The target is DOPA 4,5-dioxygenase.

Target sequence: MNDKAAPYHAHIYYTLAHRAVAEDLHRRLGELKEAAGIAPILFVGQLRDRKVGPHPIPQFEIHFTKEKLGVIVPILESSGLTALVHPLTDDDLADHTSLAQWIGEPIELDLAPLDPPGMNKGVARFGKTDF

Starting antibody Fv, with each chain numbered sequentially: VH: EVQLVQSGAEVKKPGASVKVSCKASGYTFEIYMSHWVRQAPGQGLEWIGGINVFLDTAKYRRKFQGRVTMTADTSTSTVYMELSSLRSEDTAVYYCTRTDLDSYGYYFDYWGQGTLVTVSS VL: DVQVTQSPSSLSASVGDRVTITCRSSQSTKNFLGIYLVSWYLHKPGKAPQLLIYGASTRASGVPDRFSGSGSGTDFTLTISSLQPEDFATYYCLQYNGQGYTFGQGTKVEIK

All structures and binding effects described here are computed predictions, not measurements.

For this binder, VH Glu30Arg is predicted to help binding. The original glutamate, in CDR-H1, makes no stable contact, whereas the arginine just reaches target Glu31 and Leu32. So light a contact explains little by itself, but replacing a negative charge with a positive one near target Glu31 may turn repulsion into attraction. This mutant becomes the baseline, the best design so far and the one on which further mutations are made.

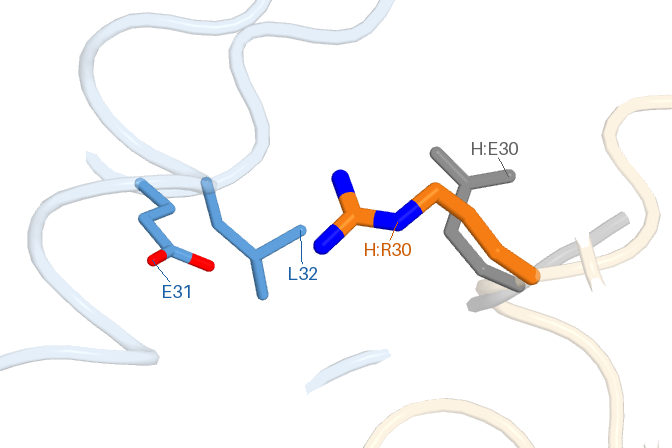
VH Glu30Arg beside target Glu31 and Leu32, with the old side chain in gray, the new one in orange and target residues in blue. These views use one predicted model apiece and draw its polar contacts as dashes; the description keeps to bonds found in a majority of the models.

The predicted effect of VH Arg30Lys + VH Phe54Tyr is strongly unfavorable for binding. In the baseline, VH Phe54 of CDR-H2 lies against target Arg28, Leu29, Leu32 and Ile75 and forms a backbone hydrogen bond to Arg28. The mutant cannot be placed reliably on the target. A tyrosine hydroxyl may be costly to bury in this largely nonpolar patch, although its effect cannot be separated from that of the lysine. Neither mutation is kept.

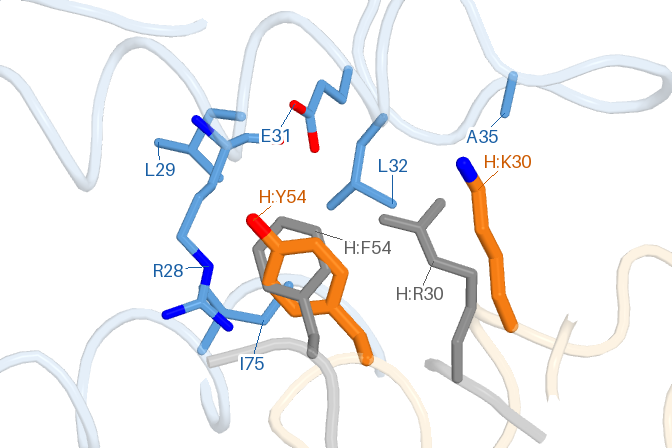
VH Arg30Lys + VH Phe54Tyr with target Arg28, Leu29, Glu31, Leu32, Ala35 and Ile75.

With VL Gln99Leu, the binder is expected to grip the target about as well as before. Neither glutamine nor leucine makes a lasting contact from this CDR-L3 position. Elsewhere, VL Leu33 gains packing against target Leu69, without an evident benefit. The baseline is unchanged.

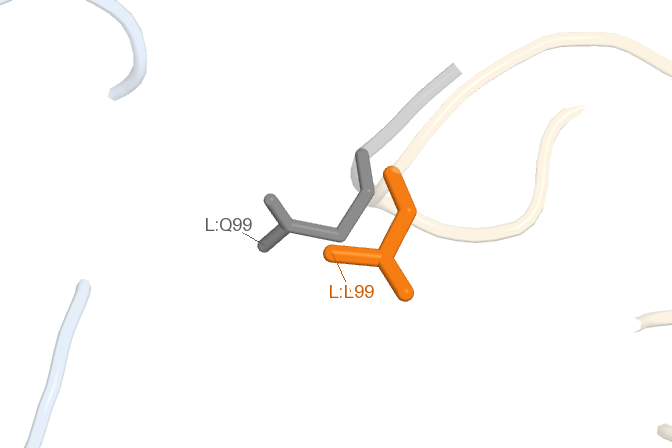
VL Gln99Leu, with no target residue close enough to be drawn.

VH Asp102Glu is modelled as binding-neutral for this binder. The mutation lengthens a CDR-H3 side chain while preserving its charge, and neither form steadily engages the target, which probably explains the tolerance. VH Ile31 picks up a contact with target Val71, but the mutant does not replace the baseline.

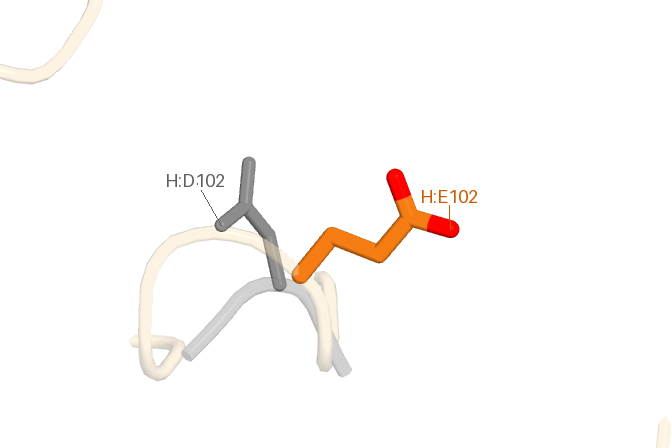
VH Asp102Glu, with no target residue within drawing range.

For VH Leu55Gln + VL Leu33His, the computed effect on binding is highly unfavorable. VH Leu55 in CDR-H2 normally rests on target Ile75, Ser78 and Ser79, while VL Leu33 in CDR-L1 rests on target Lys66. Both replacements are more polar and may suit these packing roles poorly. The mutant yields no dependable complex, and either mutation could be responsible. The baseline keeps both leucines.

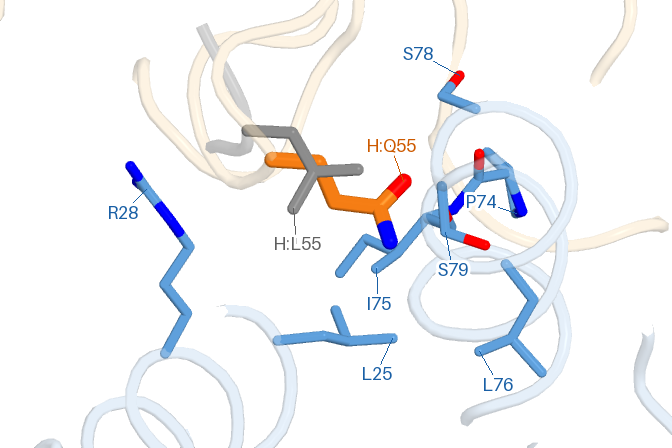
VH Leu55Gln laid onto the baseline pose, near target residues including Ile75, Ser78 and Ser79.

With VH Arg30Lys + VL Phe32Arg, the predicted grip on the target is far weaker. VL Phe32 of CDR-L1 covers target Val73, on a helix, and Val85, Gln101 and Ile103, on strands, and makes a backbone hydrogen bond to Gln101. The mutant's binding position is uncertain, but a charged arginine is plausibly a poor match for this mostly hydrophobic surface. VH Arg30Lys is again present and may also contribute. Both mutations are dropped.

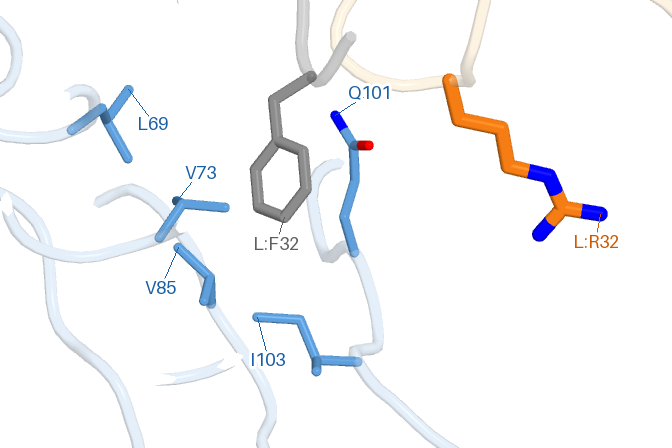
VL Phe32Arg laid onto the baseline pose, with target Leu69, Val73, Val85, Gln101 and Ile103.

For this binder, VH Leu55Glu + VH Tyr106Lys is predicted to hinder binding severely. The pair replaces the leucine that meets target Ile75, Ser78 and Ser79 and the CDR-H3 tyrosine that hydrogen-bonds to target Glu77. Lysine could in principle pair with that glutamate, but no reliable structure emerges to show it. Burying a carboxylate beside target Ile75 is one likely cost, and losing the tyrosine is another. The baseline stands.

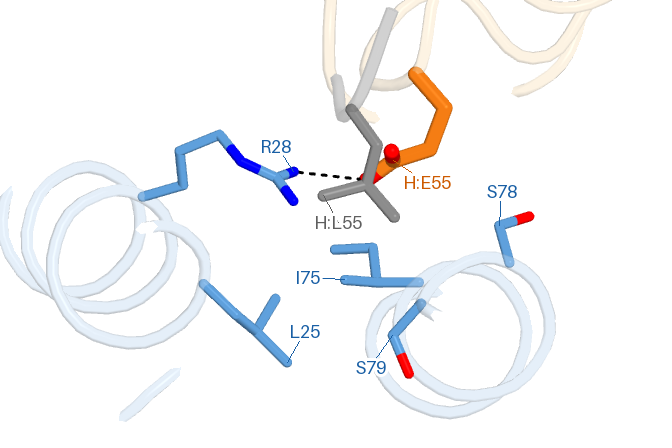
VH Leu55Glu with target Leu25, Arg28, Ile75, Ser78 and Ser79.

The modelled effect of VL Gln99Leu + VL Gly100Leu is favorable for binding. Neither original CDR-L3 residue holds a contact with the target. In the mutant, VL Leu99 packs against target Glu77, while VL Leu100 still has no steady partner. Because VL Gln99Leu alone is neutral on the same baseline, the gain appears to need VL Gly100Leu, either by itself or in combination. Replacing a flexible glycine may shape the loop so that its neighbor reaches the target. The double mutant becomes the baseline.

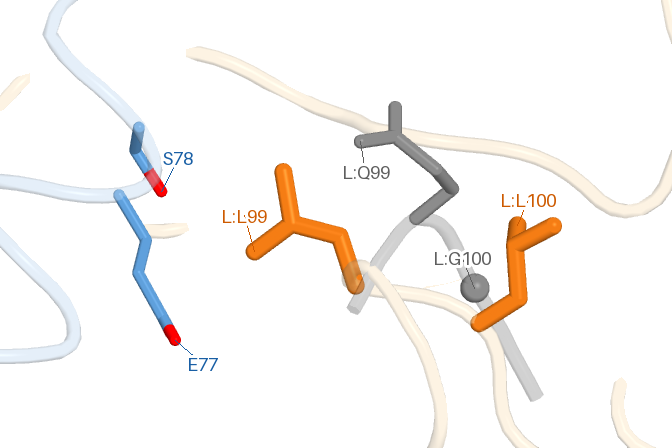
VL Gln99Leu + VL Gly100Leu with target Glu77 and Ser78.

With VH Met33Gly, the binder is computed to hold the target much less well. The CDR-H1 methionine only grazes target Pro74, and glycine gives up that contact. Packing also disappears between VH Leu101 and target Gly70, and between VL Leu99 and target Glu77. These wider losses suggest that the methionine supports the surrounding loops and matters more than its direct contact implies. It stays in the baseline.

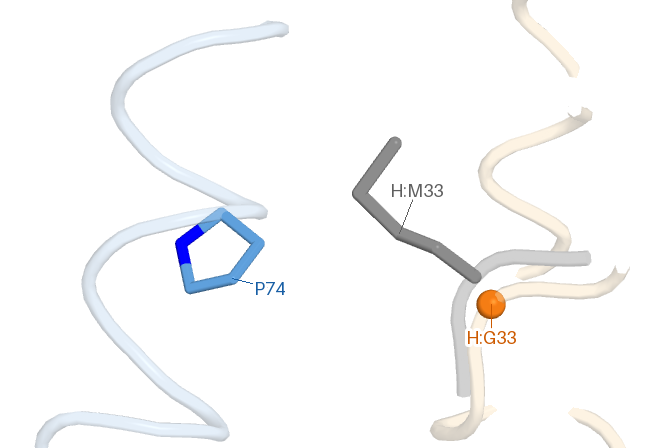
VH Met33Gly beside target Pro74.

VH Ile31Leu + VH Asp102Glu is predicted to help binding. In CDR-H1, VH Ile31 packs against target Val71, whereas leucine instead brushes target Leu32 and Ile38. VH Glu102 forms no stable contact. Elsewhere, VH Tyr104 gains packing with target Gly70 and Val73, and VL Leu33 with target Leu69, so the benefit may come from a small shift in how the Fv sits. The earlier neutral result for VH Asp102Glu points toward the leucine, but it comes from a different baseline and does not settle the matter. Both mutations are carried forward.

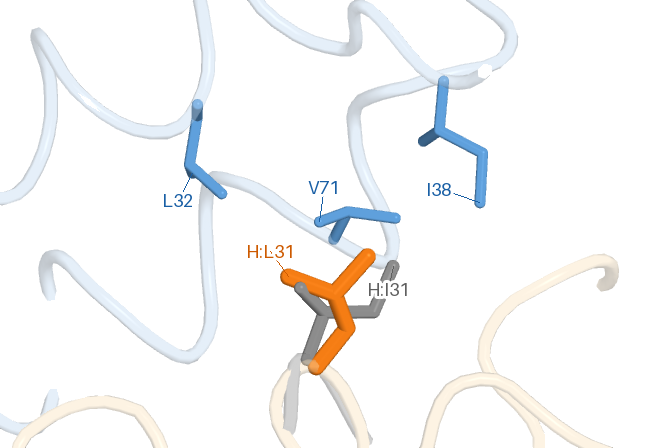
VH Ile31Leu with target Leu32, Ile38 and Val71.

For VH Leu101Trp + VL Tyr96Asn, the expected effect on binding is strongly unfavorable. In CDR-H3, tryptophan keeps the leucine's contact with target Val71 and extends to Lys68 and Gly70. VH Tyr104 leaves target Val73, meeting Glu67 and hydrogen-bonding to the backbone of Lys66. Meanwhile, the CDR-L3 asparagine lacks the hydrogen bond from VL Tyr96 to target Glu77, and VH Tyr106 loses both its bond and its packing to that glutamate. The new contacts apparently do not make up for these losses, whichever mutation causes the rearrangement. Neither is retained.

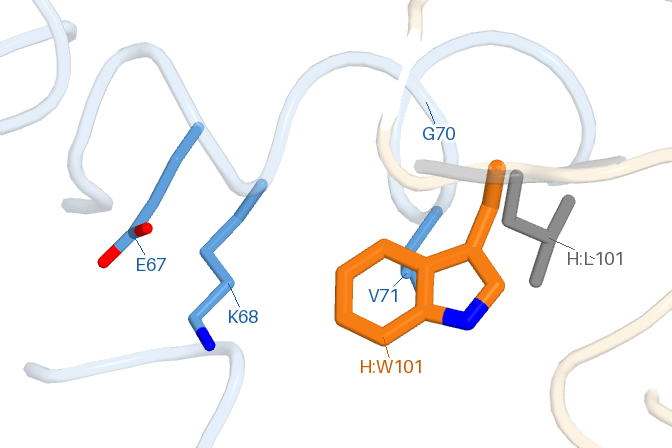
VH Leu101Trp with target Glu67, Lys68, Gly70 and Val71.

With VH Met33Asn + VH Tyr106Lys, the binder is predicted to grip the target less well. The asparagine keeps a faint contact with target Pro74 but not Ser78. The lysine forms a salt bridge with target Glu77, replacing a tyrosine that both hydrogen-bonds to Glu77 and packs against it and Pro74. VH Thr57 gains a hydrogen bond to the backbone of target Ser78, VL Phe32 trades target Ile103 for Leu69, and VH Phe54 loses target Leu29. Charge pairing may be an incomplete substitute for the ring, though the asparagine could also be at fault. The baseline is unchanged.

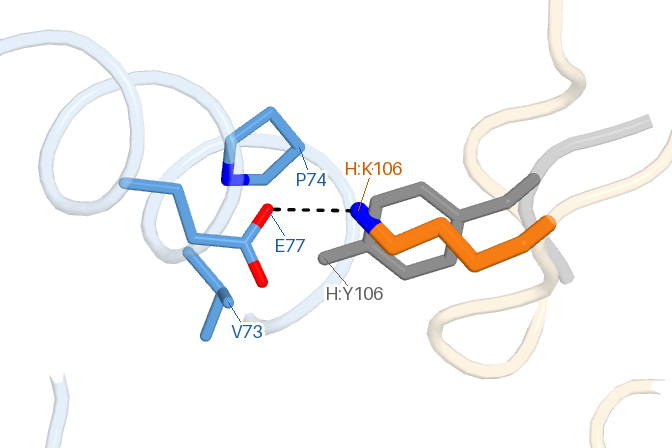
VH Tyr106Lys with target Val73, Pro74 and Glu77.

For this binder, VH Arg30Thr + VL Leu33Gln is computed to hinder binding greatly. Threonine loses the arginine's glancing contacts, which in this baseline are with target Leu32 and Ala35. Glutamine still lies against target Lys66 but lacks the leucine's contact with Leu69. VL Phe32 gains a backbone hydrogen bond to target Gln101. Shorter reach in VH and reduced hydrophobic packing in VL may both matter, but these modest changes do not fully explain so large an effect. The mutant is set aside.

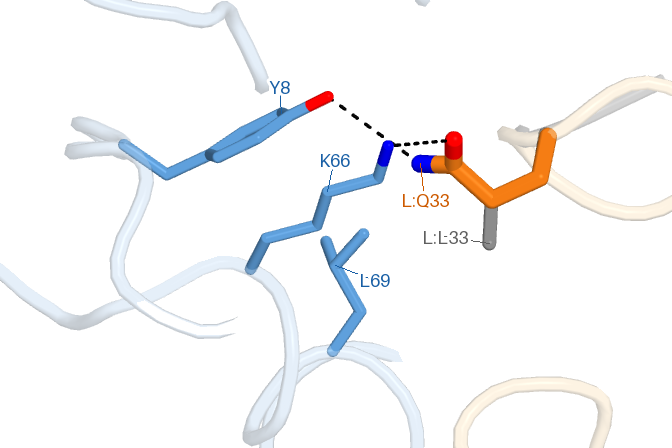
VL Leu33Gln with target Tyr8, Lys66 and Leu69.

The predicted effect of VH Phe54Trp + VL Phe32Tyr is highly unfavorable for binding. In the baseline, VH Phe54 sits among target Arg28, Leu29, Leu32 and Ile75, and VL Phe32 among target Val73, Val85, Gln101 and Ile103. Although both replacements are aromatic, the mutant has no well-defined placement on the target. At least one of these patches therefore seems sensitive to added bulk or polarity. Both phenylalanines remain.

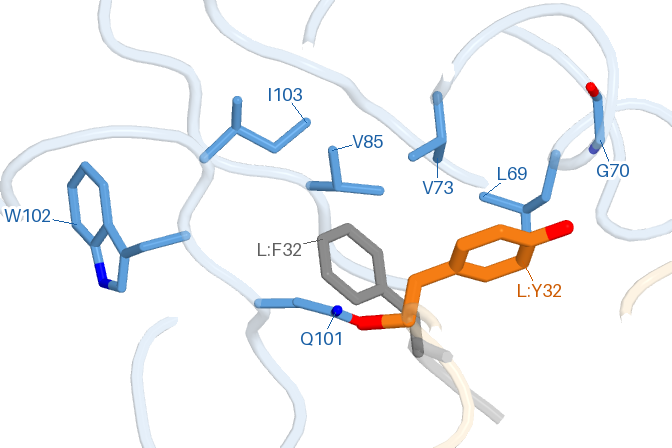
VL Phe32Tyr among target residues including Val73, Val85, Gln101 and Ile103.

With VH Tyr106Asn, the modelled grip on the target is far weaker. Asparagine preserves neither the tyrosine's packing against target Pro74 and Glu77 nor its hydrogen bond to Glu77. VH Met33 settles onto target Pro74, but VH Tyr104 loses target Gly70 and VL Leu33 loses target Leu69. This single mutation isolates the position's importance: asparagine can form hydrogen bonds, but is probably too short to do so here and offers no ring for packing. The tyrosine is kept.

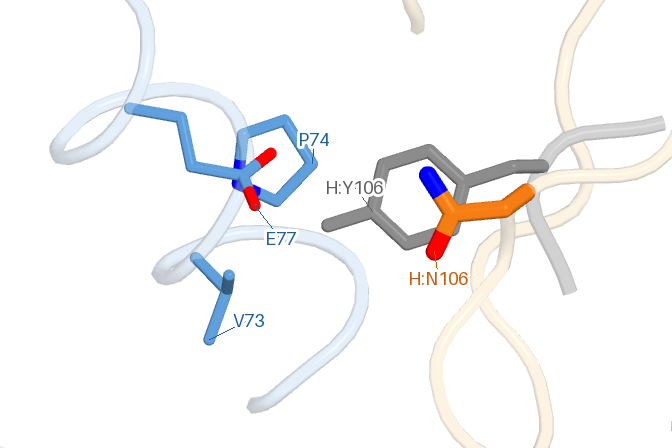
VH Tyr106Asn with target Val73, Pro74 and Glu77.

VH Leu31Phe + VH Met33Leu is expected to hinder binding severely. Both CDR-H1 positions exchange light contacts for fuller packing, phenylalanine against target Leu32 and leucine against target Pro74. Hydrogen bonds appear from VH Asn52 to the backbone of target Pro74 and from VH Tyr104 to target Gln101. However, VL Phe32 loses target Val73 and Ile103 while gaining Tyr8. Reshaping CDR-H1 may disturb the fit of VL, although the contacts give no clear account of the outcome. Neither mutation is adopted.

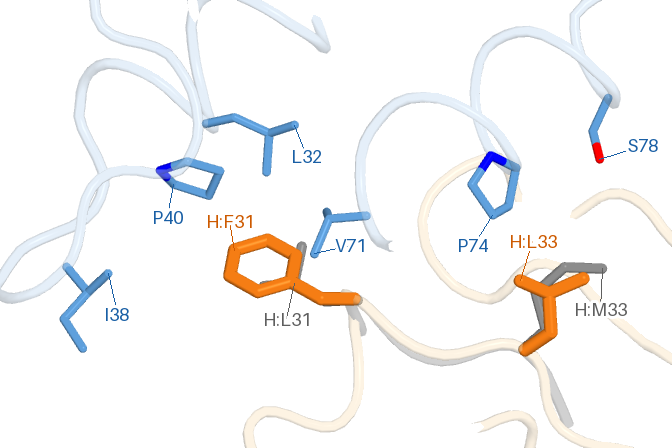
VH Leu31Phe + VH Met33Leu with target Leu32, Ile38, Pro40, Val71, Pro74 and Ser78.

The best design in the series carries VH Glu30Arg + VH Ile31Leu + VH Asp102Glu + VL Gln99Leu + VL Gly100Leu. It ranks far above the starting Fv in predicted binding, and its interface is modelled with confidence.

Final sequence: VH: EVQLVQSGAEVKKPGASVKVSCKASGYTFRLYMSHWVRQAPGQGLEWIGGINVFLDTAKYRRKFQGRVTMTADTSTSTVYMELSSLRSEDTAVYYCTRTDLESYGYYFDYWGQGTLVTVSS VL: DVQVTQSPSSLSASVGDRVTITCRSSQSTKNFLGIYLVSWYLHKPGKAPQLLIYGASTRASGVPDRFSGSGSGTDFTLTISSLQPEDFATYYCLQYNGLLYTFGQGTKVEIK

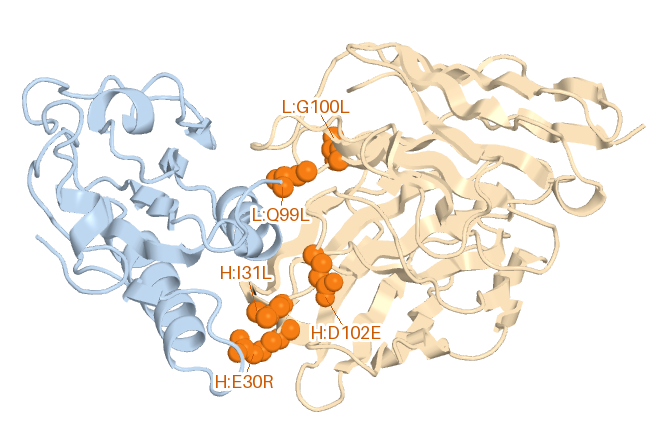
The whole final complex, with the target in pale blue, the binder in pale orange and side chains that differ from the start as orange spheres.

Against this target, the predictions favor a binder that covers two largely hydrophobic patches with phenylalanines: VH Phe54 on target Arg28, Leu29, Leu32 and Ile75, and VL Phe32 on target Val73, Val85, Gln101 and Ile103. Leucines at VH 55, VH 101 and VL 33, together with VH Tyr104, extend the packing along the target's helical surface from Lys66 to Ser79. Target Glu77 is best served by hydrogen bonds combined with packing, supplied by VH Tyr106, VL Tyr96 and VL Leu99. Around these contacts, the preferred choices are arginine at VH 30, methionine at VH 33, paired leucines at VL 99 and 100, and VH Leu31 together with VH Glu102.

The clearest changes to avoid are removing the side chain at VH 33 and shortening VH Tyr106 to asparagine. With less certainty, since the evidence comes from double mutants, the predictions also disfavor polar or charged replacements at the hydrophobic contacts and larger aromatics at VH 31, 54 and 101. They favor preserving the contacts around target Glu77 and both phenylalanine patches over adding new ones at their expense.